# Side-chain edits in a minibinder against a halobacterial acyl-CoA thioesterase

The binder covers a surface of an acyl-CoA thioesterase from Halobacteria where an exposed β-strand runs beside a helix. The 72-residue minibinder pairs its first strand with that strand and rests its first helix on the adjoining surface. Every structure and every effect on binding described here is predicted by computation, not measured.

Target sequence: MPYTTEIQVRFRDFDPMRHVNNALYVTYLEQARAAFYDDVVGVPLGEVDTVLAQLEVSYEEAIDEVDSVTVELSVGEVGESSIPMKYEIRAGETRYATARTVQVYVDRETGASRRVPDDHRERLRAGGRD

Starting binder sequence: MKFKVTFKLNKKGEFILEFEIGKDDVPIEDVRKIVEGGLRVLKRSSVFSEEQYKKAEENAEKFLKELEALKQ

This is the structural model for those sequences.
């Protein structure tokens, strides 16, 4: 089951065309990823040393006239140092966007990739299966 | 799908921007918002150095200028 996060859409999120600013879709993905780490991995995302090696967003529909959206997050096959994730941004029966990210665990001092710790790996594999 | 934007970090530490338009036209100003917003989120990641961010901004601006020239 994917991990789900409900995100409030605020009045200030809308542009003059009454659509959610397209930049905020990426922010919603980040919020969902942070919530996932807090709840499923058990550590704040800000305390995990990663680089965002890929960010892909497919914009399907403009977000308008809603107070909240749901972001569904699933974890793909965890690599030695990499964590692929997939996302959907939805409200009701409308899907606004799909997305993919790849995060890579790194050594903060050298910037080189490092192995996903075993306890993180177990939780990542268990907590957001597609 | 109306459009897709992909930011990739290559082995040299450079962000590569890929943009794919579906069947619908996408106004240039919307493309600009997407690129600028994505760069802001990437800068908030603790892994972005000032130099890497500056290079990403330069690449994005070059892309946007080329796109604007094609529409004229």
């Amino acid at each position: 089951m994917p991990y789900t996060t409900e995100i409030q859409v605020r009045f200030r999120d809308f542009d003059p065309m009454r659509h959610v600013n397209n930049a905020l879709y990426v922010t919603y993905l980040e919020q969902a990823r942070a919530a996932f780490y807090d709840d499923v991995v058990g550590v704040p995302l800000g305390e995990v040393d990663t680089v965002l090696a890929q960010l892909e967003v497919s914009y399907e529909e403009a977000i308008d006239e809603v107070d909240s959206v749901t972001v569904e997050l699933s974890v793909g096959e965890v690599g030695e140092s990499s964590i692929p994730m997939k996302y959907e941004i939805r409200a009701g029966e409308t899907r606004y966007a799909t997305a993919r990210t790849v995060q890579v665990y790194v050594d903060r001092e050298t910037g080189a990739s490092r192995r996903v710790p075993d306890d993180h790996r177990e939780r990542l594999r268990a907590g957001g299966r597609d | 799908m109306k459009f897709k934007v992909t930011f990739k970090l290559n082995k040299k530490g450079e962000f590569i921007l890929e943009f794919e338009i579906g069947k619908d036209d996408v106004p240039i100003e919307d493309v600009r918002k997407i690129v600028e917003g994505g760069l802001r989120v990437l800068k908030r990641s603790s892994v972005f150095s000032e130099e890497q961010y500056k290079k990403a901004e330069e690449n994005a601006e070059k892309f946007l200028k080329e796109l604007e020239a094609l529409k004229q």

At the outset, binder Phe3, Val5, Phe7 and Leu9 form backbone hydrogen bonds with target Tyr59, Val57, Leu55 and Ala53, respectively. On the binder's first helix, Ile34, Val41 and Leu42 supply packing, while Lys33 and Arg44 form salt bridges to target Asp15 and Glu30. Each candidate is made from, and compared with, the incumbent, meaning the best design so far. All edits are to the binder.

## p.Val41Pro/p.Ser49Thr

Binder Val41, in the first helix, rests against target Val26, while loop residue Ser49 has no lasting target contact. The pair of edits is predicted to weaken binding and is dropped. No reliable bound structure emerges, but proline lacks a backbone amide hydrogen and may distort the helix.

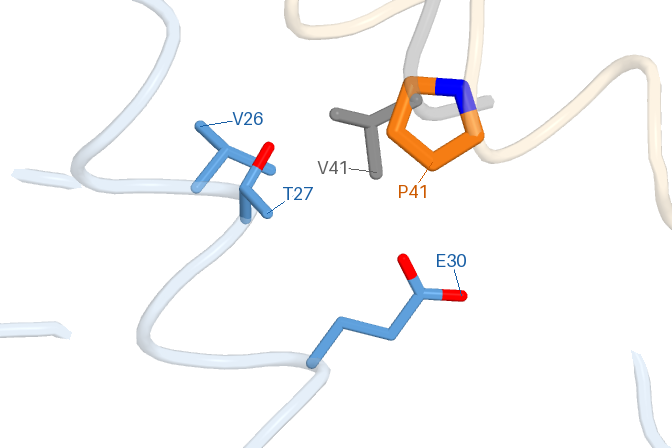
Close-up of p.Val41Pro, with the old side chain gray, the new one orange, and target Val26, Thr27 and Glu30 blue. Only one of the repeated predictions is pictured each time, with dashes for its possible hydrogen bonds; the text follows the consensus of the predictions, so the two can differ.

## p.Phe7Tyr/p.Leu42Gly

On the binder's first strand, Phe7 pairs with and packs against target Leu55; on its first helix, Leu42 meets target Leu52. Predicted binding weakens, so the incumbent stays. The new contacts are uncertain. Glycine removes a hydrophobic side chain and may loosen the helix, though the tyrosine hydroxyl could also contribute.

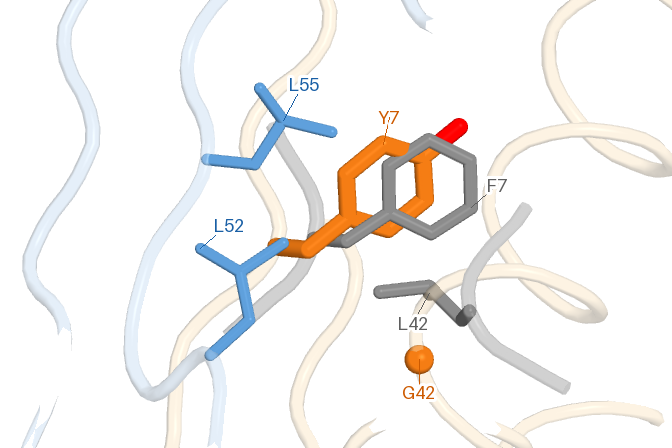
The p.Phe7Tyr/p.Leu42Gly edits with target Leu52 and Leu55.

## p.Thr6His/p.Asp30Ser

Binder Thr6 grazes target Gln54, Leu55 and Glu56 from the first strand, and binder Asp30 brushes target Asn22 from the first helix. This candidate is predicted to weaken binding and is set aside. It cannot be placed reliably on the target, and such light original contacts do not explain the loss.

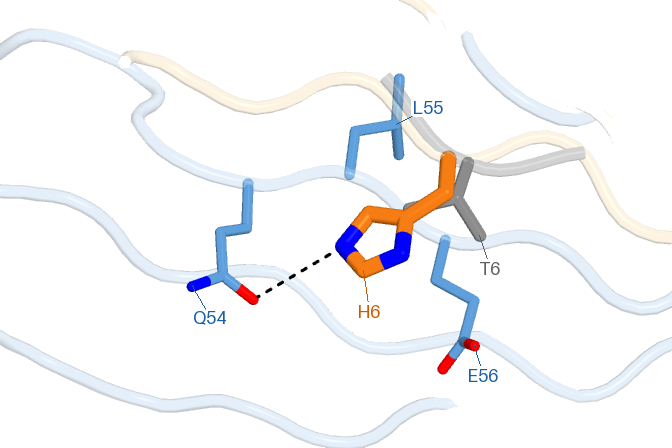
The p.Thr6His edit beside target Gln54, Leu55 and Glu56.

## p.Phe3Asn/p.Leu42Ala

Binder Phe3 lies against target Tyr59 and bonds to its backbone, while binder Leu42 contacts target Leu52. Together the edits are predicted to weaken binding, and neither is kept. With no dependable model of the complex, the simplest inference is that two smaller side chains bury too little nonpolar surface.

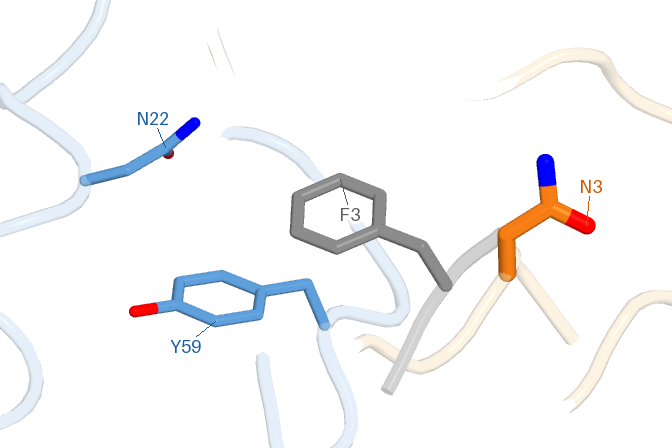
The p.Phe3Asn edit, overlaid on the incumbent's pose, with target Asn22 and Tyr59.

## p.Thr6Asn/p.Phe7Val

Of these neighbors in the binder strand, Thr6 only skims the target, whereas Phe7 sits against target Leu55. The incumbent remains because the edits are predicted to weaken binding. The bound arrangement is unresolved. Valine suits strands but may lack the necessary reach, and asparagine favors strands less than threonine does.

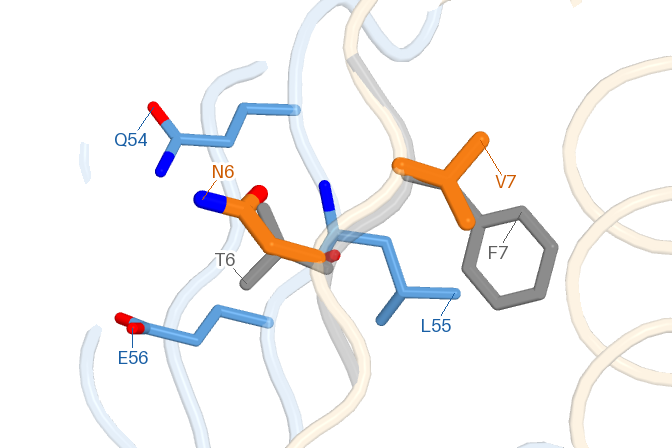
The p.Thr6Asn/p.Phe7Val edits opposite target Gln54, Leu55 and Glu56.

## p.Met1Gln/p.Lys2Phe

At the binder's amino terminus, Met1 and Lys2 make glancing contact with target Tyr59 and Glu60. Predicted binding is essentially unchanged, and the edits are not adopted. Binder Phe2 forms a backbone hydrogen bond with target Tyr59, and binder Val47 gains one with target Thr50. These additions bring no evident advantage, suggesting a tolerant terminus.

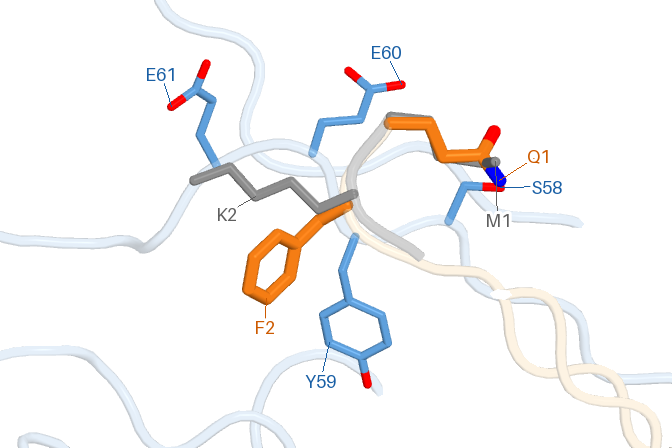
The p.Met1Gln/p.Lys2Phe edits near target Ser58, Tyr59, Glu60 and Glu61.

## p.Lys4Asp/p.Ile34Thr

Binder Lys4 lies across target Glu56 and Ser58, and binder Ile34 reaches from the helix to target Asn22 and Tyr59. The combination is predicted to weaken binding and is discarded. No trustworthy pose is available. Aspartate may be repelled by target Glu56, while threonine offers less hydrophobic surface than isoleucine.

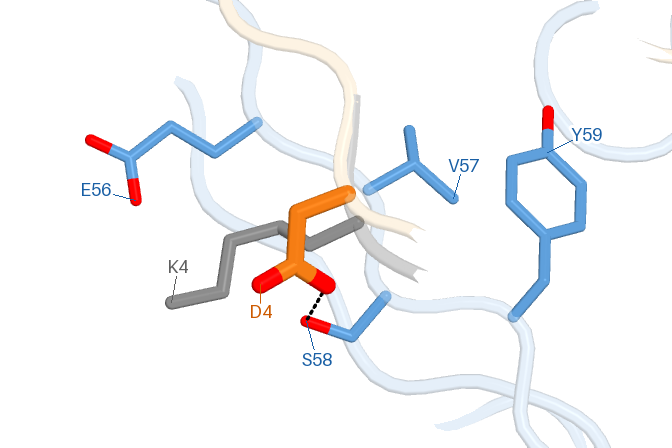
The p.Lys4Asp edit with target Glu56, Val57, Ser58 and Tyr59.

## p.Lys2Gln/p.Leu42His

Binder Lys2 lightly touches target Tyr59 and Glu60, and binder Leu42 leans on target Leu52. The edits leave predicted binding about level, so the incumbent holds. Binder Gln2 pairs with the backbone of target Tyr59. Binder His42 packs against target Leu52 and Leu55 and hydrogen-bonds to the former's backbone, so a sufficiently large polar residue can apparently serve here.

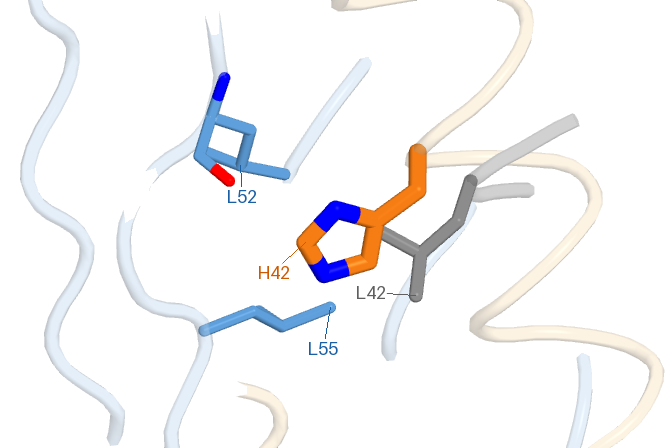
The p.Leu42His edit beside target Leu52 and Leu55.

## p.Phe7Asp/p.Phe15Glu

Binder Phe7 covers target Leu55, while Phe15, on the binder's second strand, just reaches target Leu52. These edits are predicted to weaken binding greatly and are rejected. The complex cannot be modelled with confidence. Burying carboxylates where aromatic rings sat is probably costly, to the interface and perhaps to the binder's fold.

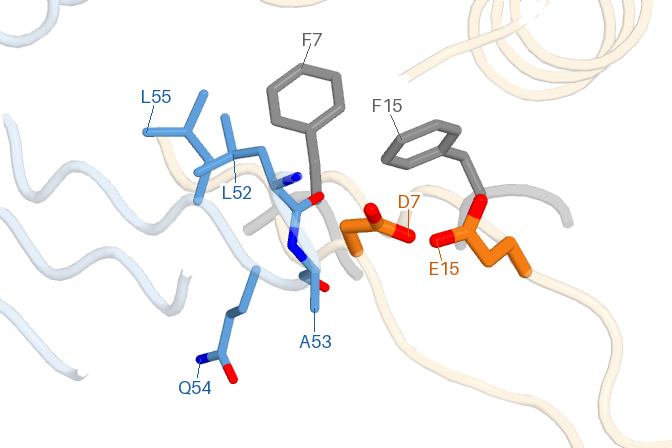
The p.Phe7Asp/p.Phe15Glu edits, overlaid on the incumbent's pose, with target Leu52 through Leu55.

## p.Lys4Ala/p.Thr6Ile

Binder Lys4 and Thr6 share one face of the strand, the first contacting target Glu56 and Ser58, the second grazing target Gln54 through Glu56. Binding is predicted to weaken, and the incumbent is retained. Although the new contacts are unknown, alanine gives up both length and positive charge near target Glu56, which may account for part of the loss.

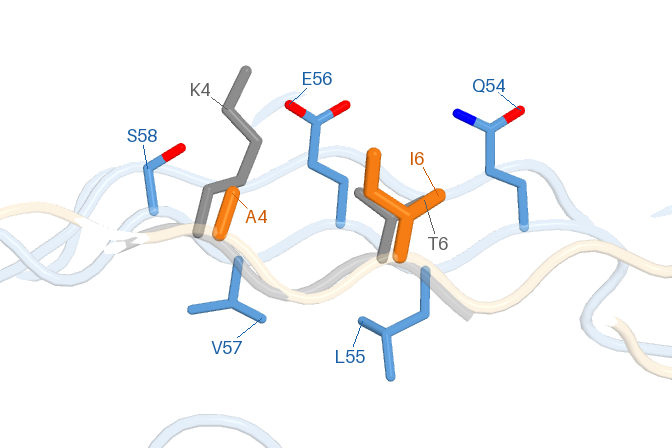
The p.Lys4Ala/p.Thr6Ile edits along target Gln54 through Ser58.

## p.Leu9Val/p.Val41Leu

Binder Leu9 pairs with and packs against target Ala53, and binder Val41 touches target Val26. The prediction shows no appreciable change in binding, so neither edit advances. Binder Val9 keeps the backbone bond but loses the packing, while binder Leu41 contacts target Glu30 and Leu52 instead. The effects may offset each other, or both may be small.

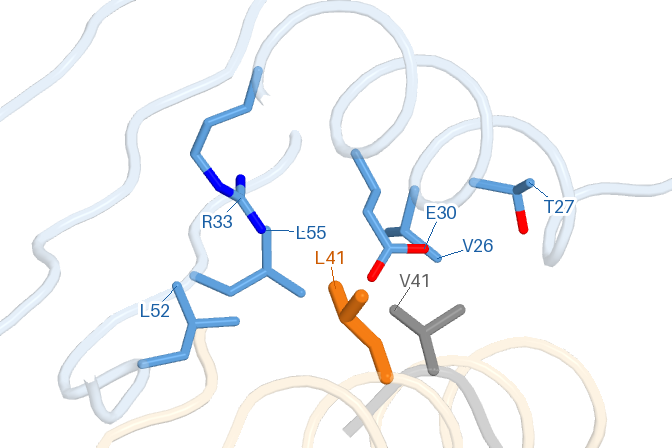
The p.Val41Leu edit among target Val26, Glu30, Leu52 and neighboring residues.

## p.Phe3Tyr/p.Lys4Glu

Binder Phe3 sits against target Tyr59, and binder Lys4 against target Glu56 and Ser58. This pair is predicted to weaken binding and goes no further. Its placement is uncertain. All three candidates that replace binder Lys4 fare worse, consistent with a preference for lysine near target Glu56, though each carries a second edit.

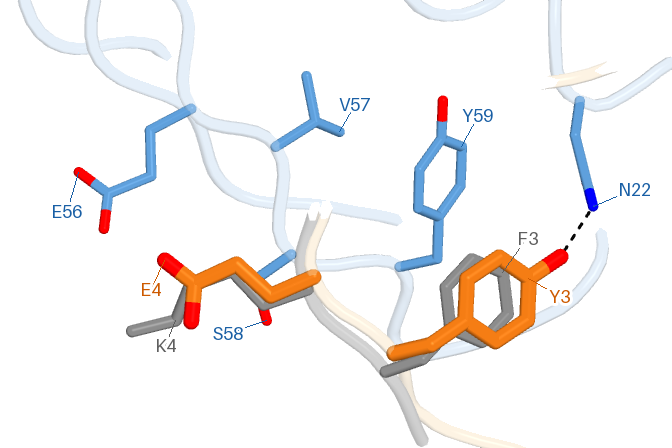
The p.Phe3Tyr/p.Lys4Glu edits with target Asn22 and Glu56 through Tyr59.

## p.Phe7Trp/p.Leu9Ile

Binder Phe7 and Leu9 engage target Leu55 and Ala53, respectively, through both backbone and side chain. Predicted binding stays about the same, and the incumbent stands. Both backbone bonds persist, and binder Trp7 still packs against target Leu55, although binder Ile9 loses its packing. Position 7 seems to accommodate a larger aromatic ring.

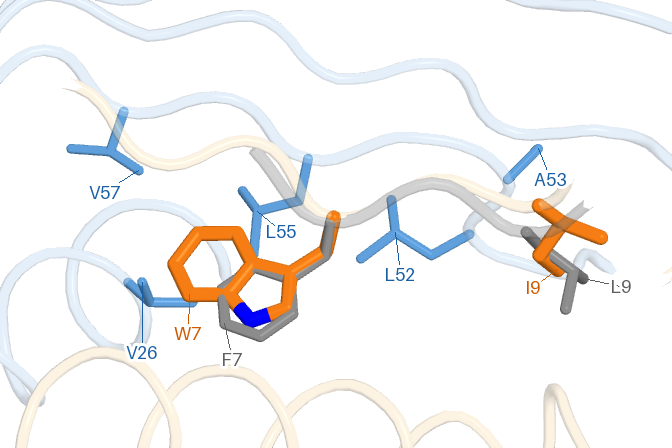
The p.Phe7Trp/p.Leu9Ile edits with target Val26, Leu52, Ala53, Leu55 and Val57.

## p.Phe3Ile/p.Val47Phe

Binder Phe3 contacts target Tyr59, while Val47, in a binder loop, brushes target Thr50 and Val51. The edits are predicted to be roughly neutral for binding and are not kept. Binder Ile3 preserves the contacts with target Tyr59, and binder Phe47 settles against target Asp49 and Thr50. Position 3 may need nonpolar character more than a ring.

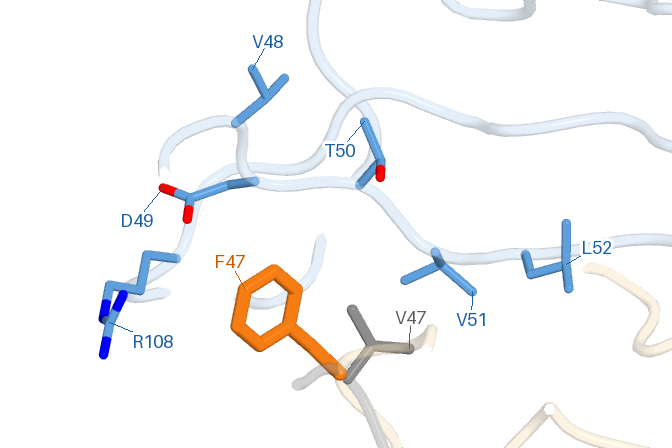
The p.Val47Phe edit near target Val48 through Leu52 and Arg108.

## p.Ile34Met/p.Ser45Glu

In the binder's first helix, Ile34 touches target Asn22 and Tyr59, whereas Ser45 makes no consistent contact. The edits are predicted to strengthen binding greatly, and this candidate becomes the incumbent.

Binder Met34 keeps both contacts and adds target Tyr25 and Val57, probably because its longer, flexible chain fits between the target's helix and strand. Binder Glu45 forms a salt bridge with target Arg33 and packs against target Leu45 and Glu30, despite the latter's like charge. Elsewhere, binder Lys2 gains a salt bridge to target Glu61. Either edit, or both, could drive the gain.

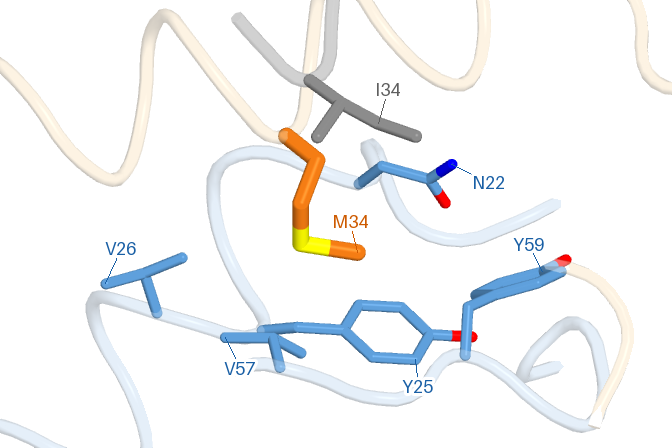
The p.Ile34Met edit among target Asn22, Tyr25, Val26, Val57 and Tyr59.

## p.Phe15Tyr/p.Lys71Leu

Binder Phe15 makes marginal contact with target Leu52 and Ala53; Lys71, in the binder's second helix, has no stable target contact. Binding is predicted to strengthen, and both edits are carried forward. Binder Tyr15 hydrogen-bonds to the backbone of target Leu52, while binder Leu71 remains uninvolved. The added hydroxyl is the likelier cause, and the gain comes even though binder Lys33 loses its salt bridge to target Asp15.

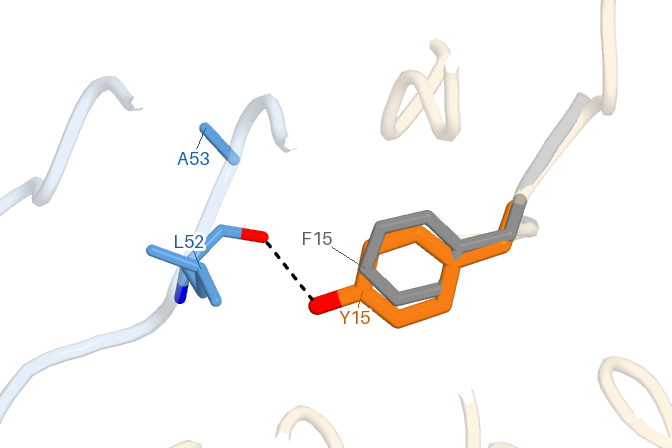
The p.Phe15Tyr edit beside target Leu52 and Ala53.

## p.Tyr15Phe/p.Asp30Gly

Binder Tyr15 bonds to the backbone of target Leu52, and the backbone of binder Asp30 now bonds to target Asn22. The edits are predicted to weaken binding, leaving the incumbent in place. Binder Phe15 packs against target Ala53 but loses the hydrogen bond, whereas binder Gly30 keeps its own. This supports a role for the hydroxyl, although glycine may also destabilize the helix.

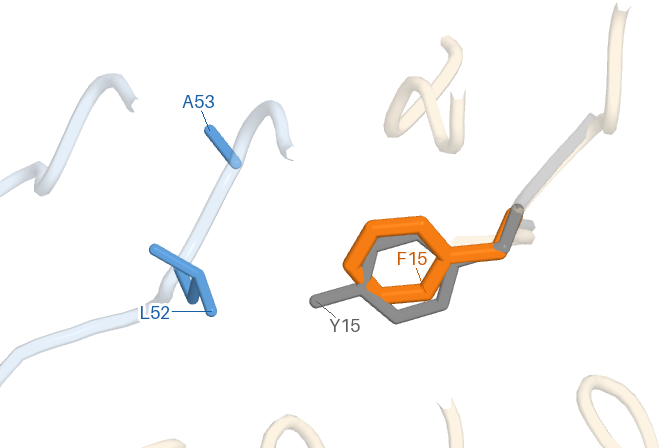
The p.Tyr15Phe edit beside target Leu52 and Ala53.

## p.Val5Leu/p.Phe48Ile

Binder Val5 pairs with the backbone of target Val57, and Phe48, in a binder loop, has no persistent target contact. This candidate is predicted to strengthen binding and replaces the incumbent. Neither position changes partners, so direct contacts do not explain the gain. Binder Thr6, Met34 and Val47 acquire packing with target Gln54, Val26 and Thr50, respectively, while binder Ser46 loses packing with target Val51, suggesting a subtle resettling.

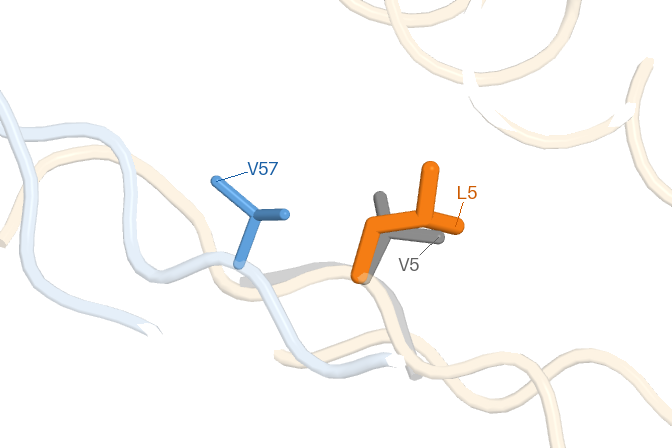
The p.Val5Leu edit opposite target Val57.

## p.Phe7Ala/p.Gly37Ala

Binder Phe7 rests on target Leu55, and Gly37, in the binder's first helix, scarcely contacts target Ala23 and Val26. The edits are predicted to weaken binding sharply and are dropped. Binder Ala7 retains the backbone bond but loses the packing. Binder Ala37 meets target Ala23, while binder Lys33 loses contacts with target Asn22 and Ala23. Removing the ring probably leaves a cavity, and the added methyl may push the helices apart.

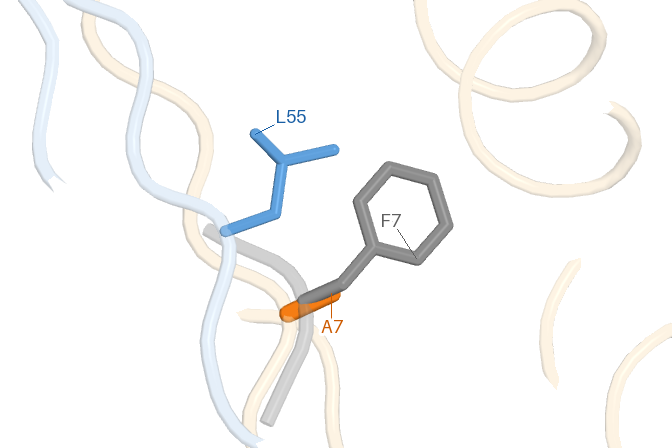
The p.Phe7Ala edit opposite target Leu55.

## The resulting design

The best design overall carries p.Val5Leu/p.Phe15Tyr/p.Ile34Met/p.Ser45Glu/p.Phe48Ile/p.Lys71Leu. It is predicted to bind far more strongly than the starting design, and its interface is modelled with confidence.

Final binder sequence: MKFKLTFKLNKKGEYILEFEIGKDDVPIEDVRKMVEGGLRVLKRESVISEEQYKKAEENAEKFLKELEALLQ

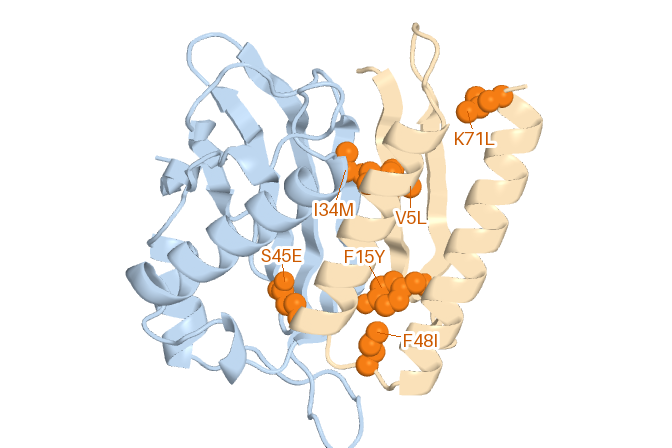
The whole final complex, with the target pale blue, the binder pale orange, and side chains that differ from the start as orange spheres.

## What this target wants from a binder

The predictions favor a binder strand that pairs with target Ala53, Leu55, Val57 and Tyr59. Along that binder strand, they favor a nonpolar residue at position 3, lysine at 4, threonine at 6, a large aromatic at 7, and aliphatic residues such as leucine at 5 and 9. On the second strand, tyrosine at 15 offers a hydrogen bond to the backbone of target Leu52.

On the binder's first helix, the predictions favor a long, flexible hydrophobic residue at 34, an aliphatic one at 41, and the bulk of leucine or histidine at 42. Binder Arg44 and Glu45 complement the charges of target Glu30 and Arg33.

The predictions disfavor designs with small or acidic residues at binder position 7, acids at 4 or 15, very small residues at 42, or proline or added glycine in the first helix. Enlarging binder Gly37 also warrants caution. Because every candidate combines two edits, these preferences for individual positions remain inferences.